The target is a transcriptional regulator from Pseudomonadota, or possibly one domain of it.

Target sequence: MRSRHSVTDPNADTGINRAGHPSEFSKSESTTPQLFDERNRSVAWLIRSVFRLYTAQLQHLVTREGVTIGHWYYLRVLAEQDGLVQRELSKRVGIAATTAVPALDDMERHGLVLRQRDPKDRRRICVFLTVKGRRLLDEILPSVIALLEQSTSGVSSKDMKTFFKVLNLITENLKEYSSDIVDID

Starting binder sequence: MFEEYFKELKRLLEAGDHKGFLEKYQELVDALAKEDFKDKKLEEEYDKRLASLVIEYKAKEEARKKKKQ

Backbone model:
Amino acid sequence: MRSRHSVTDPNADTGINRAGHPSEFSKSESTTPQLFDERNRSVAWLIRSVFRLYTAQLQHLVTREGVTIGHWYYLRVLAEQDGLVQRELSKRVGIAATTAVPALDDMERHGLVLRQRDPKDRRRICVFLTVKGRRLLDEILPSVIALLEQSTSGVSSKDMKTFFKVLNLITENLKEYSSDIVDID
Amino acid sequence: MFEEYFKELKRLLEAGDHKGFLEKYQELVDALAKEDFKDKKLEEEYDKRLASLVIEYKAKEEARKKKKQ
């Protein structure tokens, strides 16, 4: 039975739009405190909006230096912990590797990273940040910090601390719910 | 001169001084990033030497952890 089945409803345009009306998703007011704001936007919706804004601005910043936002995340993780096994690095960055888009191949081609097999365990490909990659990270980082400072302007230290705590807890709860990042490779 | 950094890192690694190794490693990485290399082959050589040192360090850490167990 396809959606192209004969529908004799003379109000098909309006009738279809009434099923699953978005306002029905906001009616959980009796269970937990304040999953929706005063404009009826969920936590997930607001996080998506902020993520899209950060992504656009970060992409603009890093593109001036010839890199993508995905490359930026690889650089940032390697700056914190160099020599990560390739599978572990991809997991930390959280980029799906199901497509044959070899971000690490491209970064190595451009001299930003170096890969070496562990001579004592050739199954382990370790990824290292090159001098060029470190230099590029250092050139971009001040602009990223400035963006973070501007975007949190007017937020108190107490509220920032609570905000980080809340985000970390939500992240852990979502990890319990999904294994997609772990299973992709 | 970066050769002195590499000598000290090797010494710290052989002495099992994990904290000293990590601190000196970070100093070297920062110094290399600030250097304006005219010779790209020399820069690539340092990249490979650094990677080899990290692999050695991780191997010694794995051996240390087995000994504790």

All structures and outcomes described here are computed predictions, and none comes from an experiment.

Trial 1 swaps Leu32 to Tyr in the binder's second helix, where the leucine rests against the target's Val131. The swap is predicted to be damaging, so the starting design remains the parent, the best design so far and the basis for the next trial. The variant has no reliable bound pose. A large, rigid ring may fit poorly beside this valine.

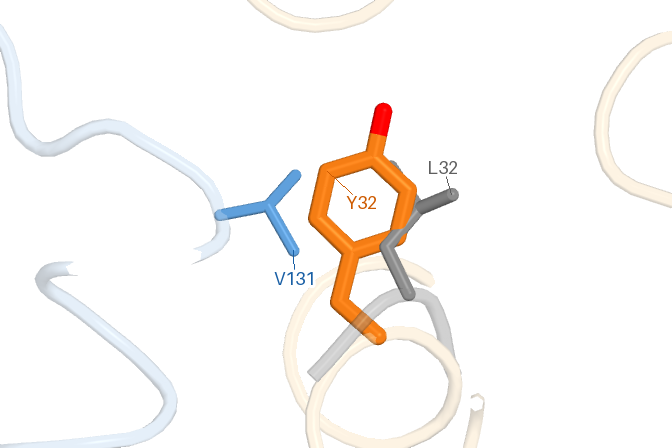
Leu32 to Tyr beside Val131, with the old side chain in gray, the new one in orange and target residues in blue. These views use one predicted model apiece and draw its polar contacts as dashes; a bond that most other predictions lack is treated as absent in the text.

Trial 2 makes three swaps in the binder's third helix: Asp47 to Lys, Lys58 to Phe and Ala59 to Val. Asp47 lies against the target's Leu114 and Thr130 and hydrogen-bonds to the backbone of Val131. Lys58 bonds to the backbone of target Gly83, while Ala59 only grazes target Lys120. Predicted binding is much weaker, and the parent stays. No convincing pose emerges. Losing the side chains that bond to the target's backbone is a plausible cause, though no single swap can be blamed.

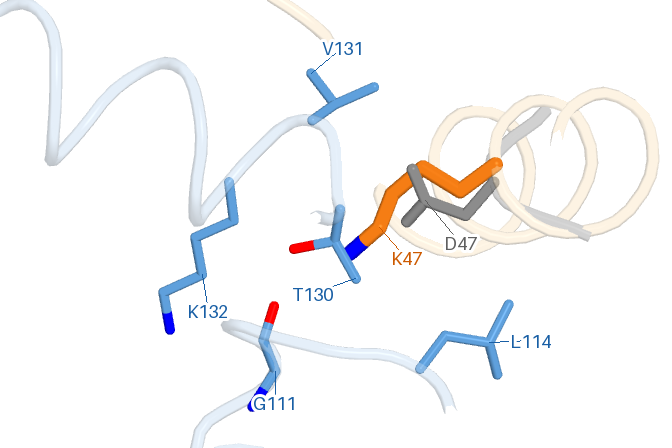
Asp47 to Lys, laid onto the parent's pose, near target Leu114, Thr130, Val131 and Lys132.

Trial 3 pairs Ile55 to Ser with Glu62 to Asn. The isoleucine packs against the target's Pro119 and Phe128, and the glutamate forms a salt bridge with its Arg124. The pair is predicted to be tolerated, without a gain, and is not kept. Both new residues merely brush the target. The binder shifts, however, bringing its Leu22 and Tyr25 against Phe128, which may make up for the lost contacts.

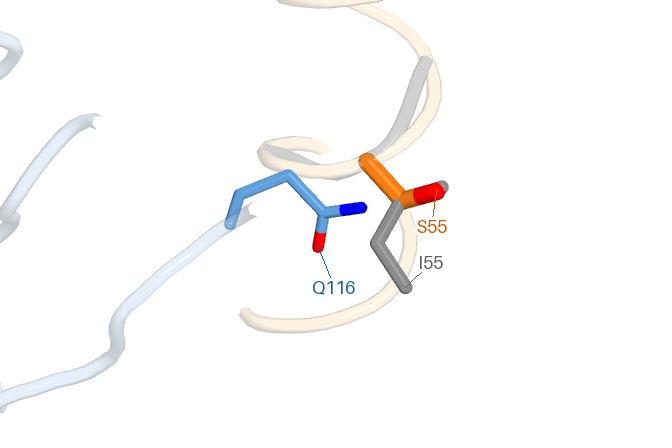
Ile55 to Ser near target Gln116, with the old binder laid onto the new pose.

Trial 4 combines Glu43 to His with Asp47 to Phe. Glu43 touches the target's Val131 and pairs with its Arg135, while Asp47 holds the Val131 backbone. The combination is predicted to be severely damaging and is dropped. The binder cannot be placed with confidence. A phenyl ring cannot replace a carboxylate as the acceptor for a backbone NH, which may matter here, but the histidine could also contribute.

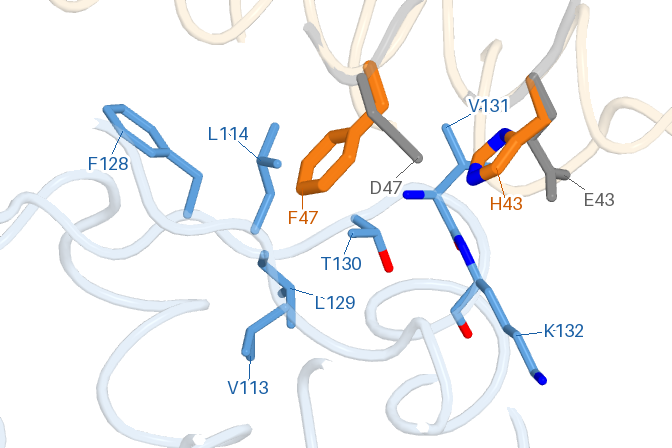
Asp47 to Phe and Glu43 to His, laid onto the parent's pose, near target Leu114, Thr130 and Val131.

In trial 5 the swaps are Ala33 to Leu, Glu35 to Lys and Asp47 to Ile. Ala33 touches the target's Arg134, and both it and the loop residue Glu35 bond to target Arg135 through their backbones. Asp47 again starts out bonded to Val131. Predicted binding is weaker, so the parent stands. Leu33 adds packing on Arg135 and the backbone bonds from positions 33 and 35 survive, but Ile47 can only lean on Val131. That missing hydrogen bond may be the cost, as may a lysine placed near target arginines.

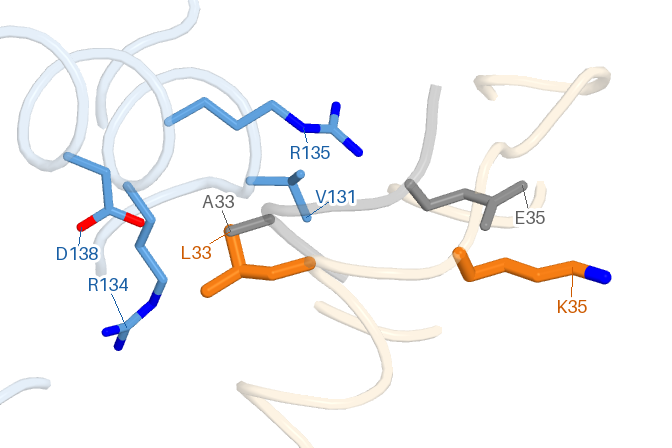
Ala33 to Leu and Glu35 to Lys, with target Val131, Arg134, Arg135 and Asp138.

Trial 6 changes Lys48 to Arg, at a third-helix position that skims the target's Leu114 and Gln116. Predicted binding is essentially unchanged, and the parent keeps its lysine. Arginine skims the same residues, so one long, positive side chain seems as good as the other here.

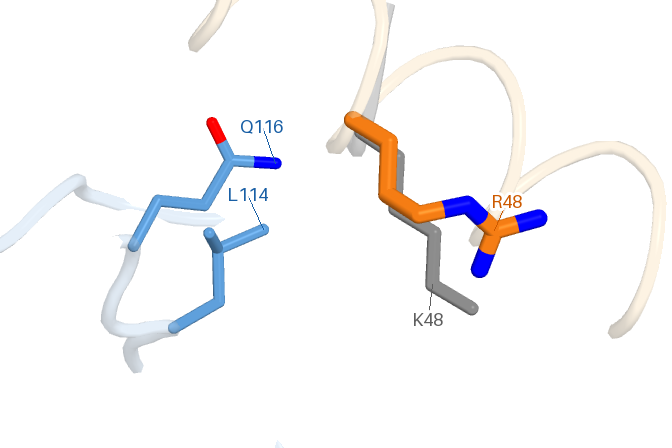
Lys48 to Arg beside target Leu114 and Gln116.

Trial 7 tests Lys58 to Gln, replacing the side chain that bonds to the backbone of target Gly83. This is predicted to be tolerated, though it brings no advantage and is not adopted. Glutamine makes the same bond, which suggests that a hydrogen-bond donor is enough and the charge is optional.

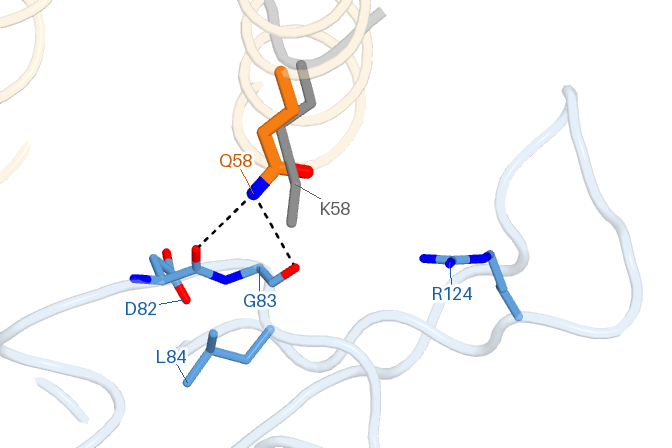
Lys58 to Gln, with target Asp82, Gly83, Leu84 and Arg124.

Trial 8 joins Tyr25 to Phe with Val54 to Ala. Tyr25, in the second helix, hydrogen-bonds to the target's Asp82, and Val54, in the third, sits on its Phe128. Predicted binding is far weaker, and both swaps are discarded. There is no dependable pose to inspect. Removing a hydroxyl and trimming a hydrophobic contact at once may be more than this parent can absorb.

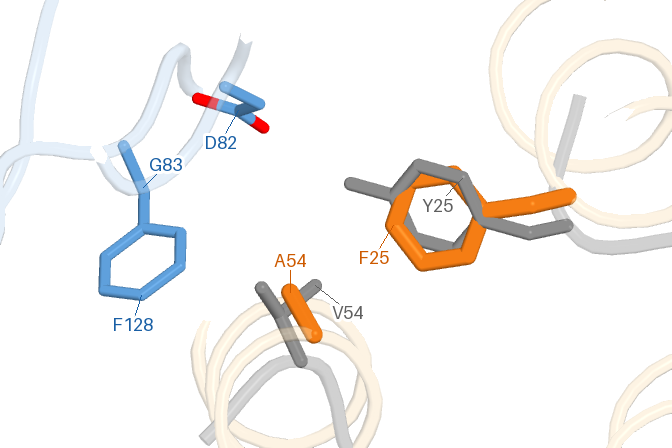
Val54 to Ala and Tyr25 to Phe, with target Asp82, Gly83 and Phe128.

Trial 9 brings together Ala33 to Met and Lys48 to Arg. The alanine touches target Arg134 and bonds through its backbone to Arg135, while the lysine lies at the fringe of target Leu114 and Gln116. The pair is predicted to be advantageous and becomes the new parent. Met33 keeps the backbone bond and stretches across Arg134, Arg135 and Asp138. The binder's Tyr25 also gains a hydrogen bond to Arg134, and its Ser52 one to Gln116. Since Arg48 alone made no difference, methionine is the likelier cause: its flexible, nonpolar chain suits the hydrocarbon stems of arginines.

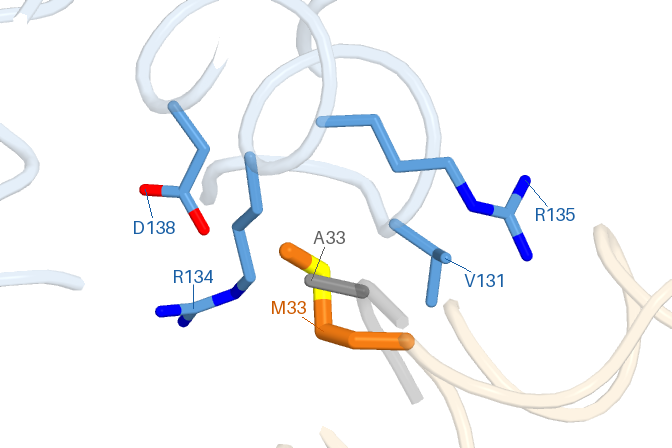
Ala33 to Met, with target Val131, Arg134, Arg135 and Asp138.

Trial 10 swaps Asp47 to Glu, lengthening the residue that touches target Leu114 and Thr130 and bonds to the Val131 backbone. Predicted binding is stronger, and Glu47 is carried forward. It retains the bond and packs on Thr130 and Val131. The binder's Arg48 now engages Leu114 and Gln116, and Met33 reaches Val131 as Leu32 eases away. The extra methylene probably lets the carboxylate hold its partner while the helix settles more favorably.

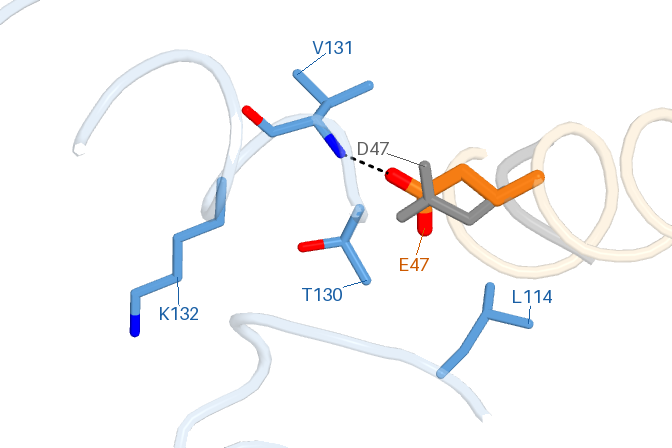
Asp47 to Glu among target Leu114, Thr130, Val131 and Lys132.

Trial 11 makes the swaps Leu22 to Ala, Val29 to Ile and Glu43 to Leu. Leu22 has no lasting contact with the target, Val29 lies on its Arg134, and Glu43 now only packs on its Val131. Together they are predicted to be advantageous, and all three enter the parent. Ile29 and Leu43 keep the same partners, and Ala22 stays clear of the target. The contacts alone do not explain the gain. Leucine may suit a valine neighbor better than glutamate does, but no swap is isolated.

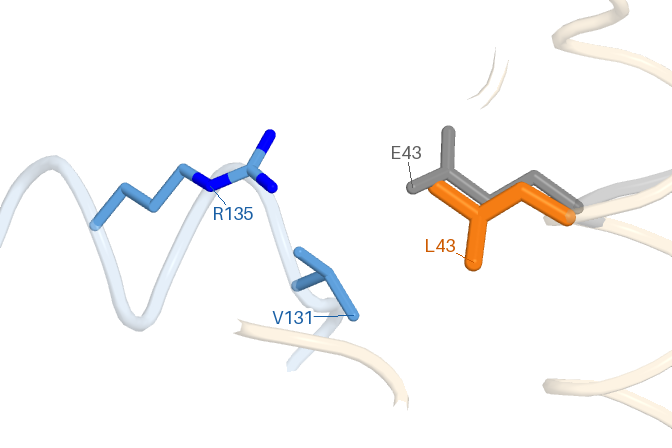
Glu43 to Leu beside target Val131 and Arg135.

Trial 12 couples Glu47 to Arg with Ala51 to Ile. Glu47 touches target Thr130 and bonds to the Val131 backbone, and Ala51 sits against target Phe128. The result is predicted to be strongly damaging, leaving the parent as it is. No trustworthy pose is found. Like every other non-acidic residue tried at position 47, arginine lacks a side-chain acceptor for that bond. Isoleucine may also crowd Phe128.

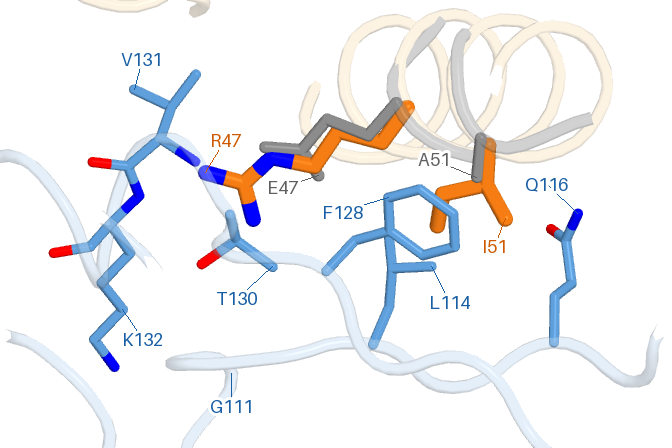
Glu47 to Arg and Ala51 to Ile, laid onto the parent's pose, near target Phe128, Thr130 and Val131.

Trial 13 makes the swap Tyr25 to Phe on its own. In this parent the tyrosine packs on target Asp82 and hydrogen-bonds to both Asp82 and Arg134. Predicted binding is weaker, so tyrosine stays. Phe25 hardly reaches either residue, and the binder's Lys58 loses its bond to Gly83. Because only a hydroxyl is removed, a polar tip at position 25 appears to matter.

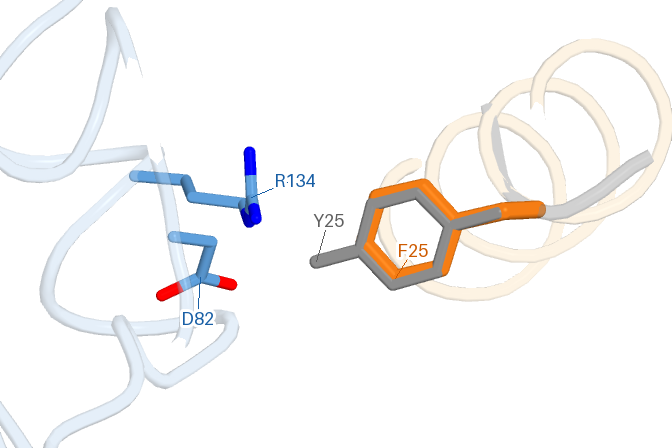
Tyr25 to Phe beside target Asp82 and Arg134.

Trial 14 involves Arg48 to Tyr, Val54 to Ala and Glu62 to Asp. Arg48 lies on the target's Leu114 and hydrogen-bonds to its Arg115 backbone and Gln116. Val54 touches target Phe128, and Glu62 pairs with target Arg124. The set is predicted to be tolerated, but does not displace the parent. Tyr48 and Ala54 keep their packing, while the bonds from position 48 and the salt bridge disappear. Those polar links therefore seem dispensable, unless the swaps offset one another.

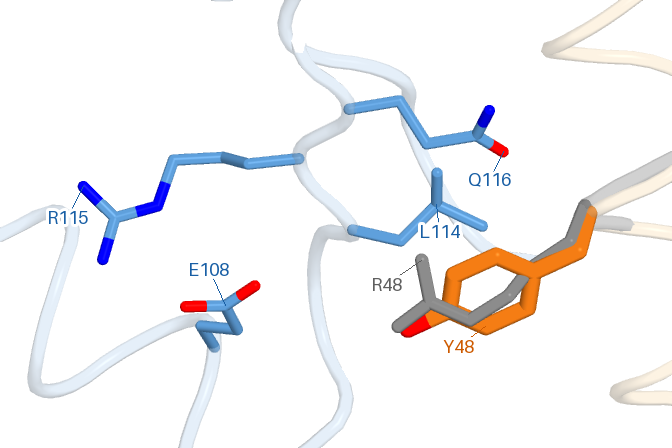
Arg48 to Tyr, with target Glu108, Leu114, Arg115 and Gln116.

Trial 15 changes Leu32 to Met, where the leucine now makes only glancing contact with target Val131 and Arg135. Predicted binding holds about level, and the parent is retained. Met32 packs on Val131, while the binder's Lys58 loses its bond to Gly83. This position seems to accept a flexible aliphatic chain more readily than the ring tried earlier.

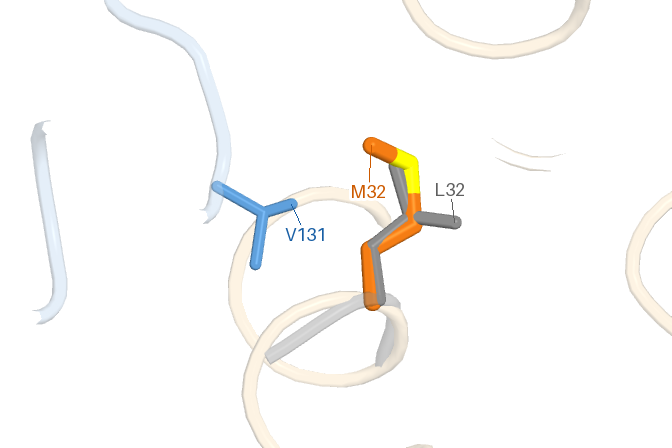
Leu32 to Met beside target Val131.

Trial 16 pairs Glu27 to Ala with Ser52 to Lys. Glu27 has no regular partner on the target, whereas Ser52 hydrogen-bonds to its Gln116. The pair is predicted to be damaging and is set aside. Lys52 rests on Gln116 without bonding, and the binder's Arg48 loses its packing on Leu114 and its backbone bond to Gln116. These losses may contribute, but an effect of Ala27 on the binder itself cannot be excluded.

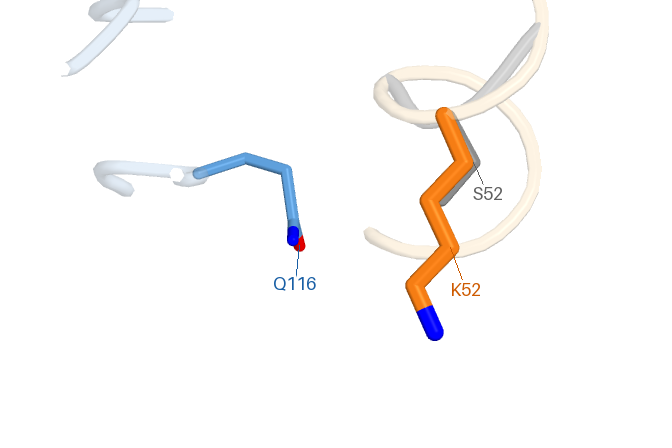
Ser52 to Lys beside target Gln116.

Trial 17 combines Tyr25 to Arg, Leu32 to Met and Ser52 to Lys. Tyr25 links the target's Asp82 and Arg134, Leu32 grazes its Val131 and Arg135, and Ser52 bonds to its Gln116. Predicted binding is about the same, so the parent is unchanged. Arg25 forms a salt bridge with Asp82, although it sits near the like charge of Arg134. The losses around Arg48 recur, so either the new bridge offsets them or Lys52 costs little by itself.

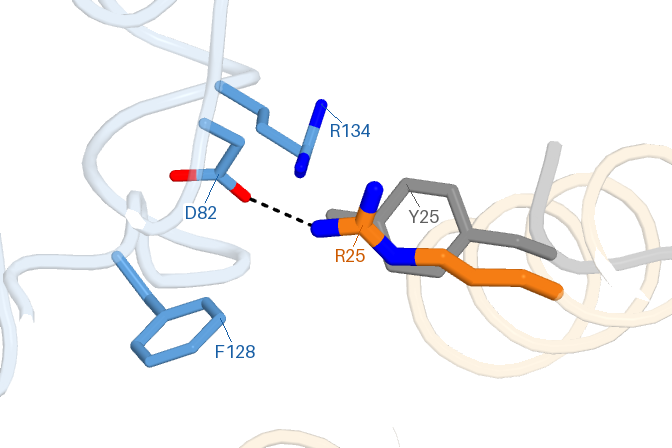
Tyr25 to Arg, with target Asp82, Phe128 and Arg134.

Trial 18 swaps Ala59 to Gly, at a third-helix position with no persistent target contact. It is predicted to be tolerated, with no benefit, and is not kept. Glycine makes no steady contact either, so the methyl group probably contributes little to the interface.

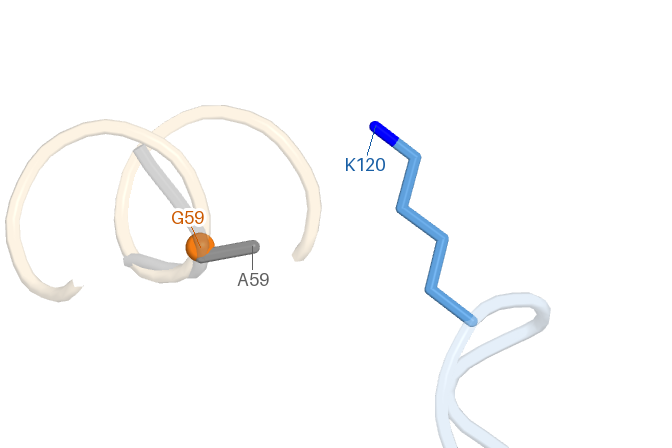
Ala59 to Gly near target Lys120.

The best design overall is the parent from trial 11, carrying Leu22 to Ala, Val29 to Ile, Ala33 to Met, Glu43 to Leu, Asp47 to Glu and Lys48 to Arg. Its predicted binding is much stronger than that of the starting design, and its interface is modelled with confidence.

Final binder sequence: MFEEYFKELKRLLEAGDHKGFAEKYQELIDALMKEDFKDKKLLEEYERRLASLVIEYKAKEEARKKKKQ

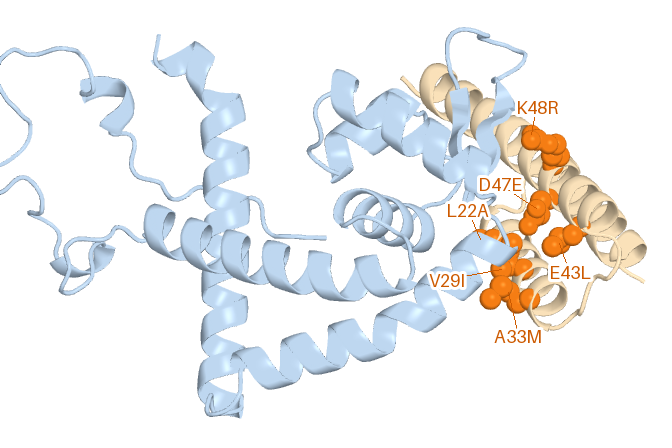
The final complex, with the target in pale blue, the binder in pale orange and the side chains that differ from the start as orange spheres.

The predictions favor an acidic residue at binder position 47, preferably glutamate, to accept a hydrogen bond from the target's Val131 backbone. Every variant with a basic or hydrophobic residue there fares worse, although each carries other swaps too. Position 25 does well with a polar tip that reaches target Asp82: tyrosine serves, arginine is tolerated in combination, and phenylalanine is best avoided.

Around the target's Val131, Arg134 and Arg135, the predictions favor aliphatic side chains. The evidence is best for Met33, with Ile29 and Leu43 supported only as part of a group. Position 32 accepts leucine or methionine, while tyrosine is disfavored.

The binder's Ala51, Val54 and Ile55 cover target Phe128. Positions 54 and 55 can shrink in some combinations, whereas enlarging position 51 is tried only in a variant that fares badly. Position 58 appears content with a donor such as lysine or glutamine for the target's Gly83 backbone, and Ser52 is the safer partner for its Gln116. Positions 48, 59 and 62 leave more freedom, and the predictions give little reason to insist on the salt bridge to target Arg124.